The target is a Flavobacterium protein containing a response regulator receiver domain. Its site combines an acidic, largely helical stretch with a neighbouring loop and helix that offer nonpolar side chains and backbone groups.

Target sequence: MITNAHQLTPAPQNLPVQKTCFFIDDDEDDRDFFCAAIQEIDPTIKCVFATDGIDAMSQLHAGEWVPDYIFVDMNMPLMDGKQCLVEIKKIQRLQNVPTYLYSTSSNPKLVAEILDMGATDFLIKPTSMVALEHLLKEIVV

The binder is a nanobody of 113 residues, with this starting sequence: DVQLQASGGGSVQAGGSLRLSCVASQNILIFKLFGWYRQVPGSQRERVALIGKKRAMYAGSVEGRFTISRDNAKNSIYLQMNNLKPEDSAVYYCRADRRGPYWGQGTQVTVSS

Folding the sequences together gives this model.
């Protein structure tokens, strides 16, 4: 299975702009649940995935595209979510893209730190489909 | 092509239990997600439960009462339905996702008061 579709635009001509969520998470279930929830909210929103921070940076540097939203898992091997946020914010065209840290748990010091670094918000991963759909609807609608 | 065979429906009194089964014609490890959906005539299908490789998620109306599971050796997905209510009566469909949805045929669940 391809976890990354760099062919984001087989160029549908003269169509309305399709919003894109870039979801960076090394857990296949998290990526799949995220996409299922987004499709339930608005099936016209495109989900693009990265499997880790290095994969994410490779995709972001490979082109001129600007996702409408970025979600970064906090706990990833090699390049964690905080490191990934730093690298994303170094990219000038992405500085105004809403960027969310997405984690199973939090602490107040970490939350304050990532907000100071330019994250839009820190989100706790929901454990139910209703909670996940509700969380994402508040962001992408 | 993938074929899904759903079974295990039936009639039961409120408070009872049923176990639905869905057998895939191919190795289920090739799929990203499996799900159980249900439909009452005249309504849209609703998502009841999803299971990925390790974890599951549920609709709020069934959380705590229903459990989705998979048995990779038997190419099967199950829905254990406990404490059934009349509002759980529906045709239940299994679904597998890979590069698009594959649907099983429905199995009727009827819960009497």

Numbering runs sequentially along each chain rather than following an antibody scheme. Every structure and outcome here is a computed prediction, and no binding has been measured. Each trial mutates the best binder so far, called the reference, and is compared with it.

Trial 1 is p.Leu33Lys, in CDR1, where the leucine rests against target Asp32 and Phe33. If we introduce it, we see much looser predicted binding, with no reliable placement of the binder. A charged amine is probably a poor neighbour for the phenyl ring, even on an acidic surface.

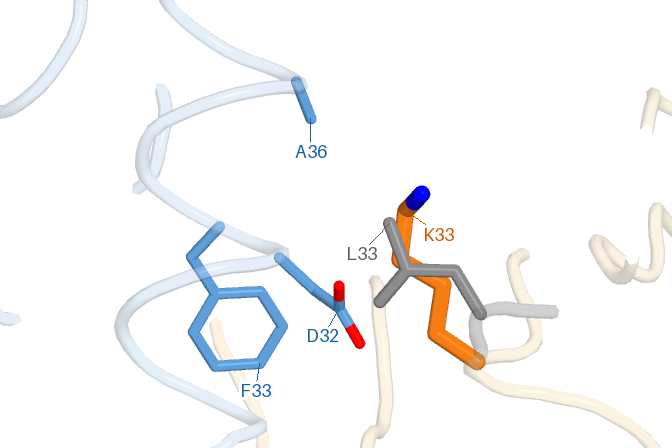
Mutation p.Leu33Lys near target Asp32, Phe33 and Ala36, with the old side chain gray, the new one orange and the target blue. Throughout, dashed lines are the polar contacts of just the one model drawn; some don't hold up in repeat predictions, and the text doesn't count them.

Trial 2 is p.Gly52Glu + p.Lys53Asn + p.Tyr58Thr, in CDR2. Gly52 grazes target Asp29 and Phe33, Lys53 makes a salt bridge to target Glu28 and a backbone hydrogen bond to Asp29, and Tyr58 brushes target Ser128 to Val130. Probably, this set leaves the binder holding far less tightly. No dependable complex emerges. Adding negative charge and removing positive charge may both hurt, but the effects cannot be separated.

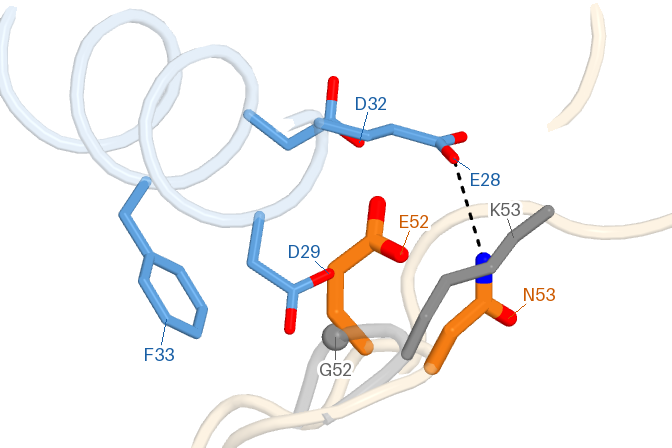
Mutations p.Gly52Glu + p.Lys53Asn near target Glu28, Asp29, Asp32 and Phe33.

In trial 3 the binder is altered by p.Lys32Trp, replacing a CDR1 lysine that lies against target Asp32 and forms a salt bridge with it. Its predicted grip is greatly loosened, and its position becomes uncertain. A bulky, neutral indole presumably suits the carboxylate poorly.

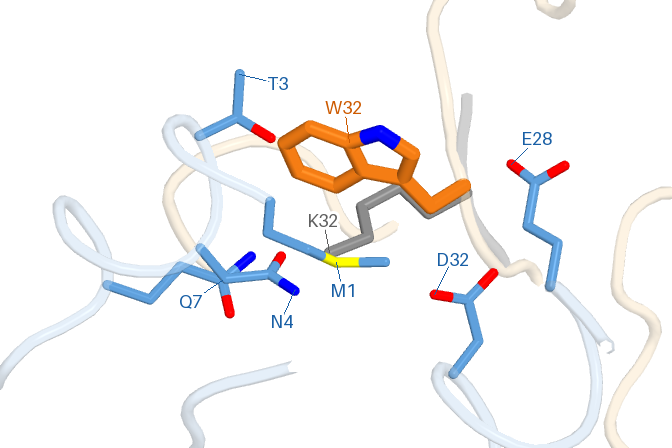
Mutation p.Lys32Trp near target Glu28 and Asp32.

Trial 4 changes the same salt-bridging lysine. If you make p.Lys32Arg, predicted binding goes up. Arginine keeps the contact and salt bridge with target Asp32, while binder Arg47 gains contact with target Glu40 and Met129, and binder Met57 with target Thr127. The broad guanidinium group may pair better with the carboxylate. This variant becomes the reference.

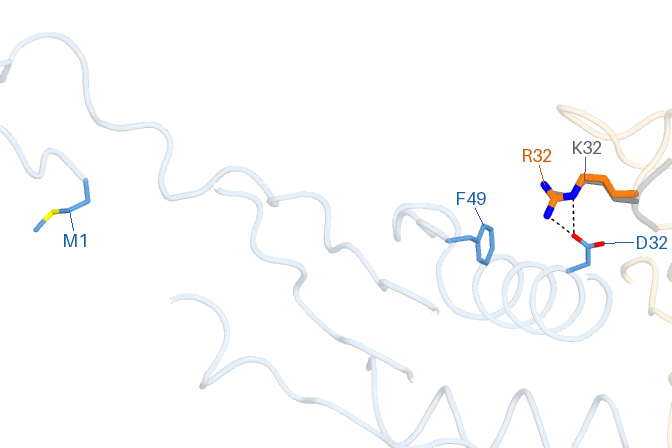
Mutation p.Lys32Arg near target Met1, Asp32 and Phe49.

Trial 5 is p.Arg32Lys + p.Lys54Arg + p.Tyr58Glu. Arg32 pairs with target Asp32, the Lys54 backbone hydrogen-bonds to target Asp29, and Tyr58 skims target Ser128 and Met129. With these mutations we see tighter predicted binding. Lys32 touches Asp32 without a salt bridge, and Arg54 keeps the backbone bond. Binder Glu58 and Ala59 now bond backbone to backbone with target Met129 and Val130, although binder Arg47 and Met57 shed some contacts. The new pairing may explain the gain, but no single mutation can be credited. All three are carried forward.

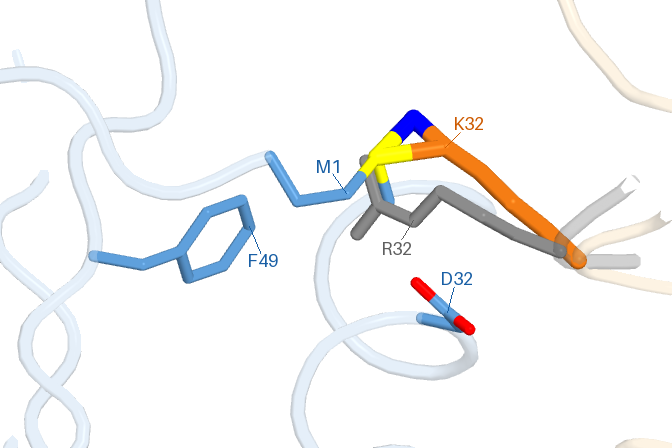
Mutation p.Arg32Lys near target Met1, Asp32 and Phe49.

Trial 6, p.Leu33Pro, replaces the leucine lying against target Asp32 and Phe33. It probably leaves the binder holding less tightly. Proline touches only Asp32, and the backbone pairing with target Met129 and Val130 disappears. Binder Lys32 and Arg98 gain salt bridges to target Glu28, which apparently cannot compensate.

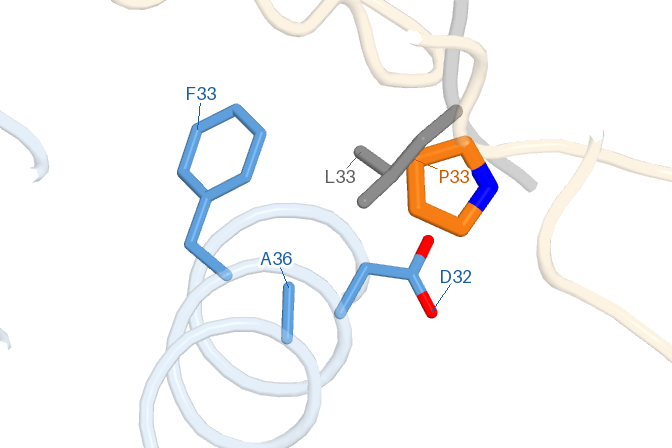
Mutation p.Leu33Pro near target Asp32, Phe33 and Ala36.

In trial 7 the binder is altered by p.Arg55Tyr. This CDR2 arginine forms salt bridges with target Asp27 and Asp30 and a backbone hydrogen bond to Asp29. The modelled grip is tightened. Tyrosine keeps the backbone bond, lies against target Asp29 and Phe33, and hydrogen-bonds to Asp30. A ring with a polar tip seems to serve this mixed surface better than charge does. The mutation joins the reference.

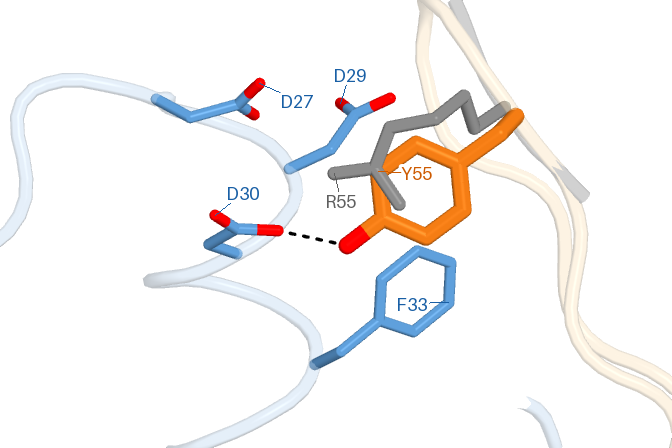
Mutation p.Arg55Tyr near target Asp27, Asp29, Asp30 and Phe33.

Trial 8 concerns Asp97 in CDR3, which has no lasting contact with the target. If you make p.Asp97Glu, predicted binding stays about the same. Glutamate preserves the charge and also makes no stable contact. It is not kept.

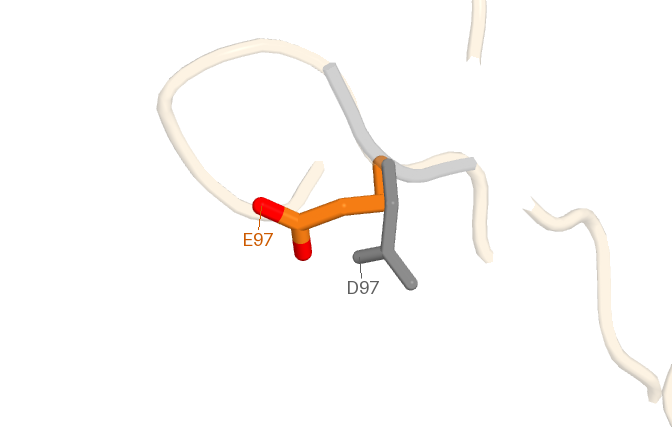
Mutation p.Asp97Glu, with no target residue close enough to draw.

Trial 9, p.Tyr55Gly, removes the side chain that meets target Asp29, Asp30 and Phe33. If we introduce it, we see much looser predicted binding. Only the backbone bond to Asp29 survives at this position, though binder Lys53 gains contact with target Glu28. The tyrosine side chain itself thus appears important.

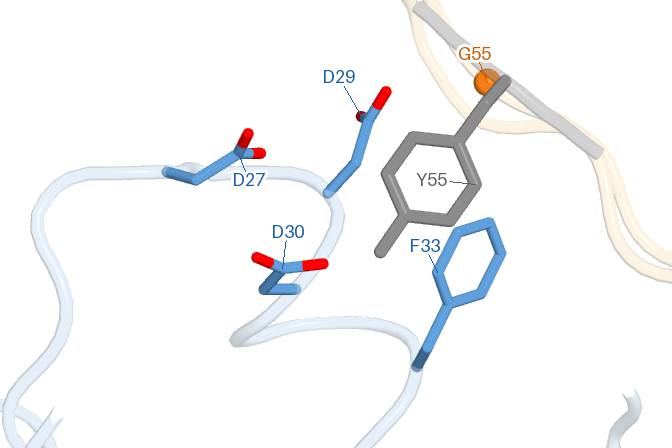
Mutation p.Tyr55Gly near target Asp27, Asp29, Asp30 and Phe33.

Trial 10 is p.Met57Arg, in CDR2, where methionine nestles against target Phe33, Thr127, Ser128 and Met129. It probably leaves the binder holding far less tightly, and no trustworthy arrangement is found. These uncharged neighbours would offer a buried guanidinium little compensation.

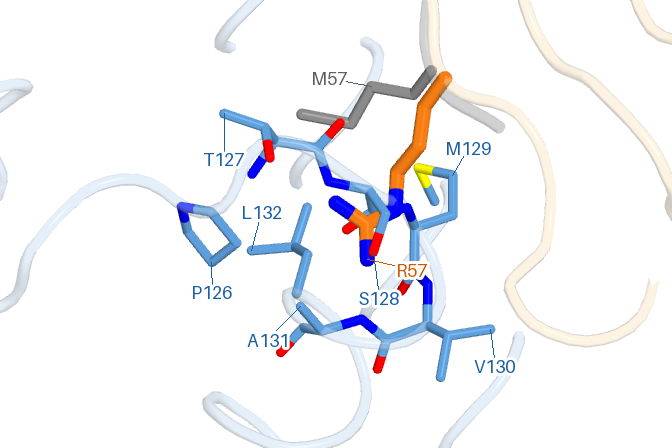
Mutation p.Met57Arg, overlaid on the reference pose, near target Pro126 to Leu132.

In trial 11 the binder is altered by p.Lys32Tyr, at the lysine touching target Asp32. Its predicted grip is sharply loosened, and the binder has no well-defined position. Taken with tryptophan, this suggests that the site prefers a flexible cation to an aromatic ring.

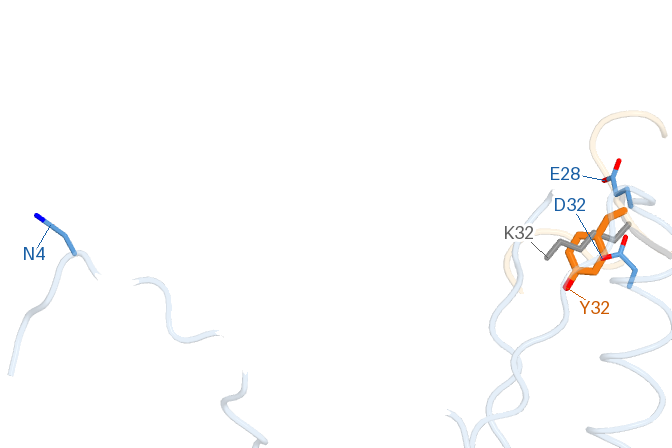
Mutation p.Lys32Tyr near target Asn4, Glu28 and Asp32.

Trial 12 returns to the methionine between target Phe33 and the Thr127 to Met129 segment. If you make p.Met57Thr, predicted binding goes far down, leaving no credible complex. Short, branched threonine probably cannot span that space.

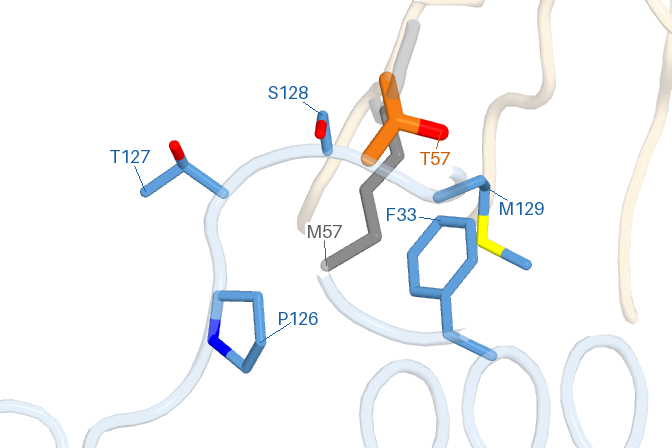
Mutation p.Met57Thr, overlaid on the reference pose, near target Phe33 and Pro126 to Met129.

Trial 13, p.Tyr55Leu, replaces the tyrosine that touches target Asp29 and Phe33 and bonds to Asp30. If we introduce it, we see much looser predicted binding and no reliable placement. Leucine has neither a flat ring nor a hydroxyl, so nonpolar bulk alone seems insufficient.

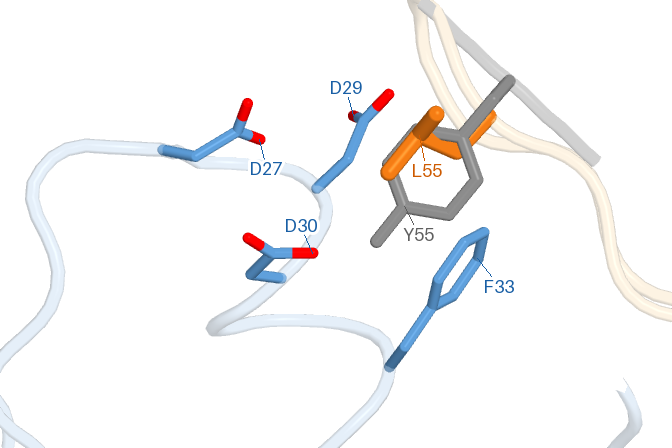
Mutation p.Tyr55Leu near target Asp27, Asp29, Asp30 and Phe33.

Trial 14 is p.Met57Ser, again at the side chain meeting target Phe33 and Thr127 to Met129. It probably leaves the binder holding far less tightly, with its position unresolved. The serine, threonine and arginine results together suggest a need for both length and nonpolar character.

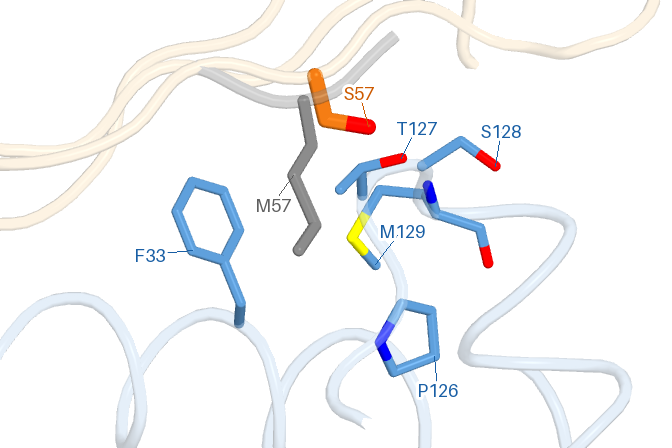
Mutation p.Met57Ser, overlaid on the reference pose, near target Phe33 and Pro126 to Met129.

In trial 15 the binder is altered by p.Ile51Met, at a CDR2 residue that only grazes target Phe33. Its modelled grip is loosened. Methionine makes the same glancing contact, while binder Lys53 gains contact with target Glu28 and binder Arg47 loses its salt bridge to target Glu40. These shifts do not clearly explain the decline.

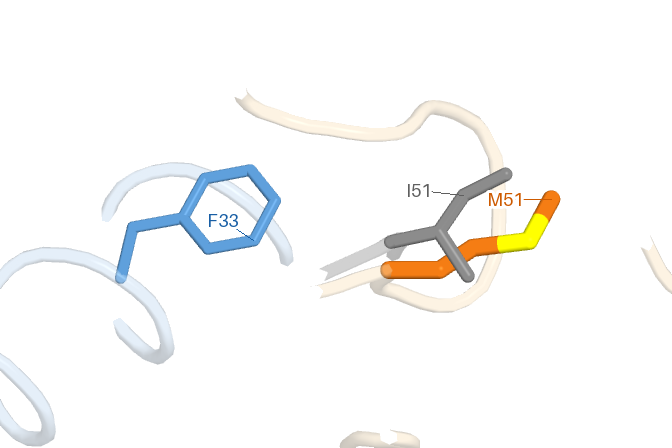
Mutation p.Ile51Met near target Phe33.

Trial 16 involves Ile28 in CDR1, which has no persistent target contact, and Ala59 in CDR2, whose backbone bonds to that of target Val130. If you make p.Ile28Leu + p.Ala59Gly, predicted binding goes up. Leu28 likewise makes no stable contact, and Gly59 keeps the bond. Binder Lys53 and Arg47 shift just as in trial 15, which had the opposite outcome, so the contacts do not account for the gain. Both mutations enter the reference.

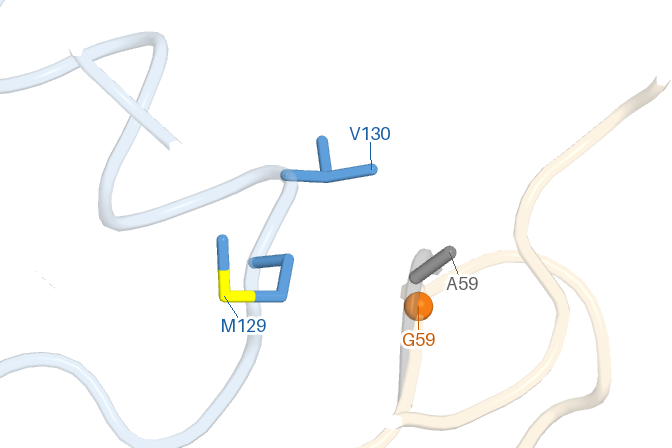
Mutation p.Ala59Gly near target Met129 and Val130.

Trial 17, p.Leu33Val, shortens the side chain resting against target Asp32 and Phe33. If we introduce it, we see much looser predicted binding. Valine still touches both residues, so the contacts leave the drop unexplained. Leucine's reach and shape may simply fit better.

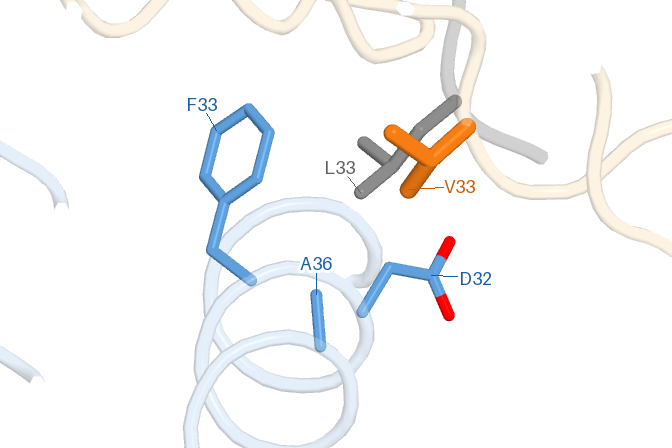
Mutation p.Leu33Val near target Asp32, Phe33 and Ala36.

Trial 18, p.Tyr55Phe, removes the hydroxyl from the residue that touches target Asp29 and Phe33 and bonds to Asp30. It probably leaves the binder holding less tightly. Phenylalanine keeps the backbone bond and lies against target Asp27 and Asp29, but loses Asp30 and Phe33. The decline is milder than with glycine or leucine, suggesting that ring and hydroxyl both contribute.

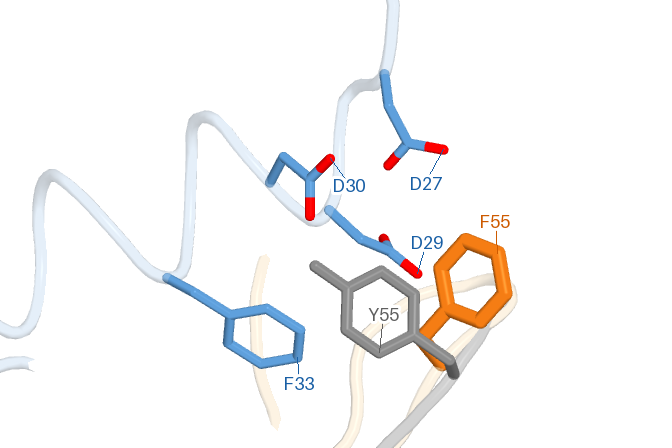
Mutation p.Tyr55Phe near target Asp27, Asp29, Asp30 and Phe33.

The best design overall is the reference from trial 16, which differs from the start by p.Ile28Leu + p.Lys54Arg + p.Arg55Tyr + p.Tyr58Glu + p.Ala59Gly. It is predicted to bind far better than the start, through a confidently modelled interface.

Final sequence: DVQLQASGGGSVQAGGSLRLSCVASQNLLIFKLFGWYRQVPGSQRERVALIGKRYAMEGGSVEGRFTISRDNAKNSIYLQMNNLKPEDSAVYYCRADRRGPYWGQGTQVTVSS

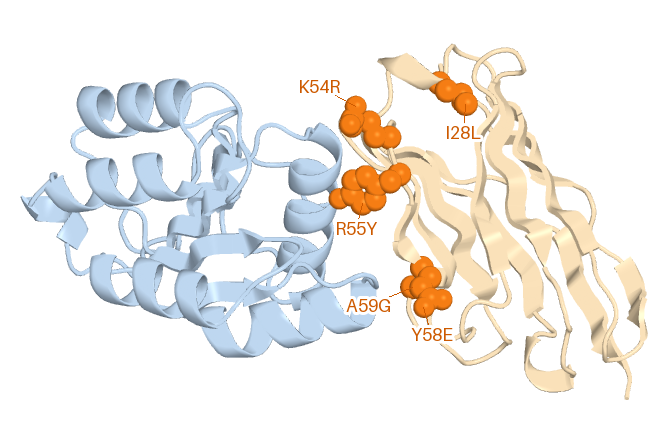
The final complex, with the target pale blue, the binder pale orange and side chains that differ from the start shown as orange spheres.

The predictions favor a binder that surrounds target Phe33 with well-fitted side chains: leucine at binder position 33, tyrosine at 55 and methionine at 57, supported by Leu50. Position 55 does best with both a ring and a hydroxyl that can bond to target Asp30. Around this core they favor positive residues facing the acids, with lysine or arginine at 32 beside target Asp32, and binder Lys53, Arg54 and Arg47 paired with target Glu28, Asp27 and Glu133, respectively, though those three pairings are not tested in isolation. Backbone hydrogen bonds complete the interface, from binder 53 to 55 to target Asp29, and from binder 58 and 59 to target Met129 and Val130.

The predictions disfavor aromatic residues at binder position 32, lysine, proline or valine at 33, methionine at 51, loss of the ring or hydroxyl at 55, and short polar or charged replacements at 57. Although the site is acidic, positive charge appears to help only where it meets a carboxylate without giving up the close fit around target Phe33.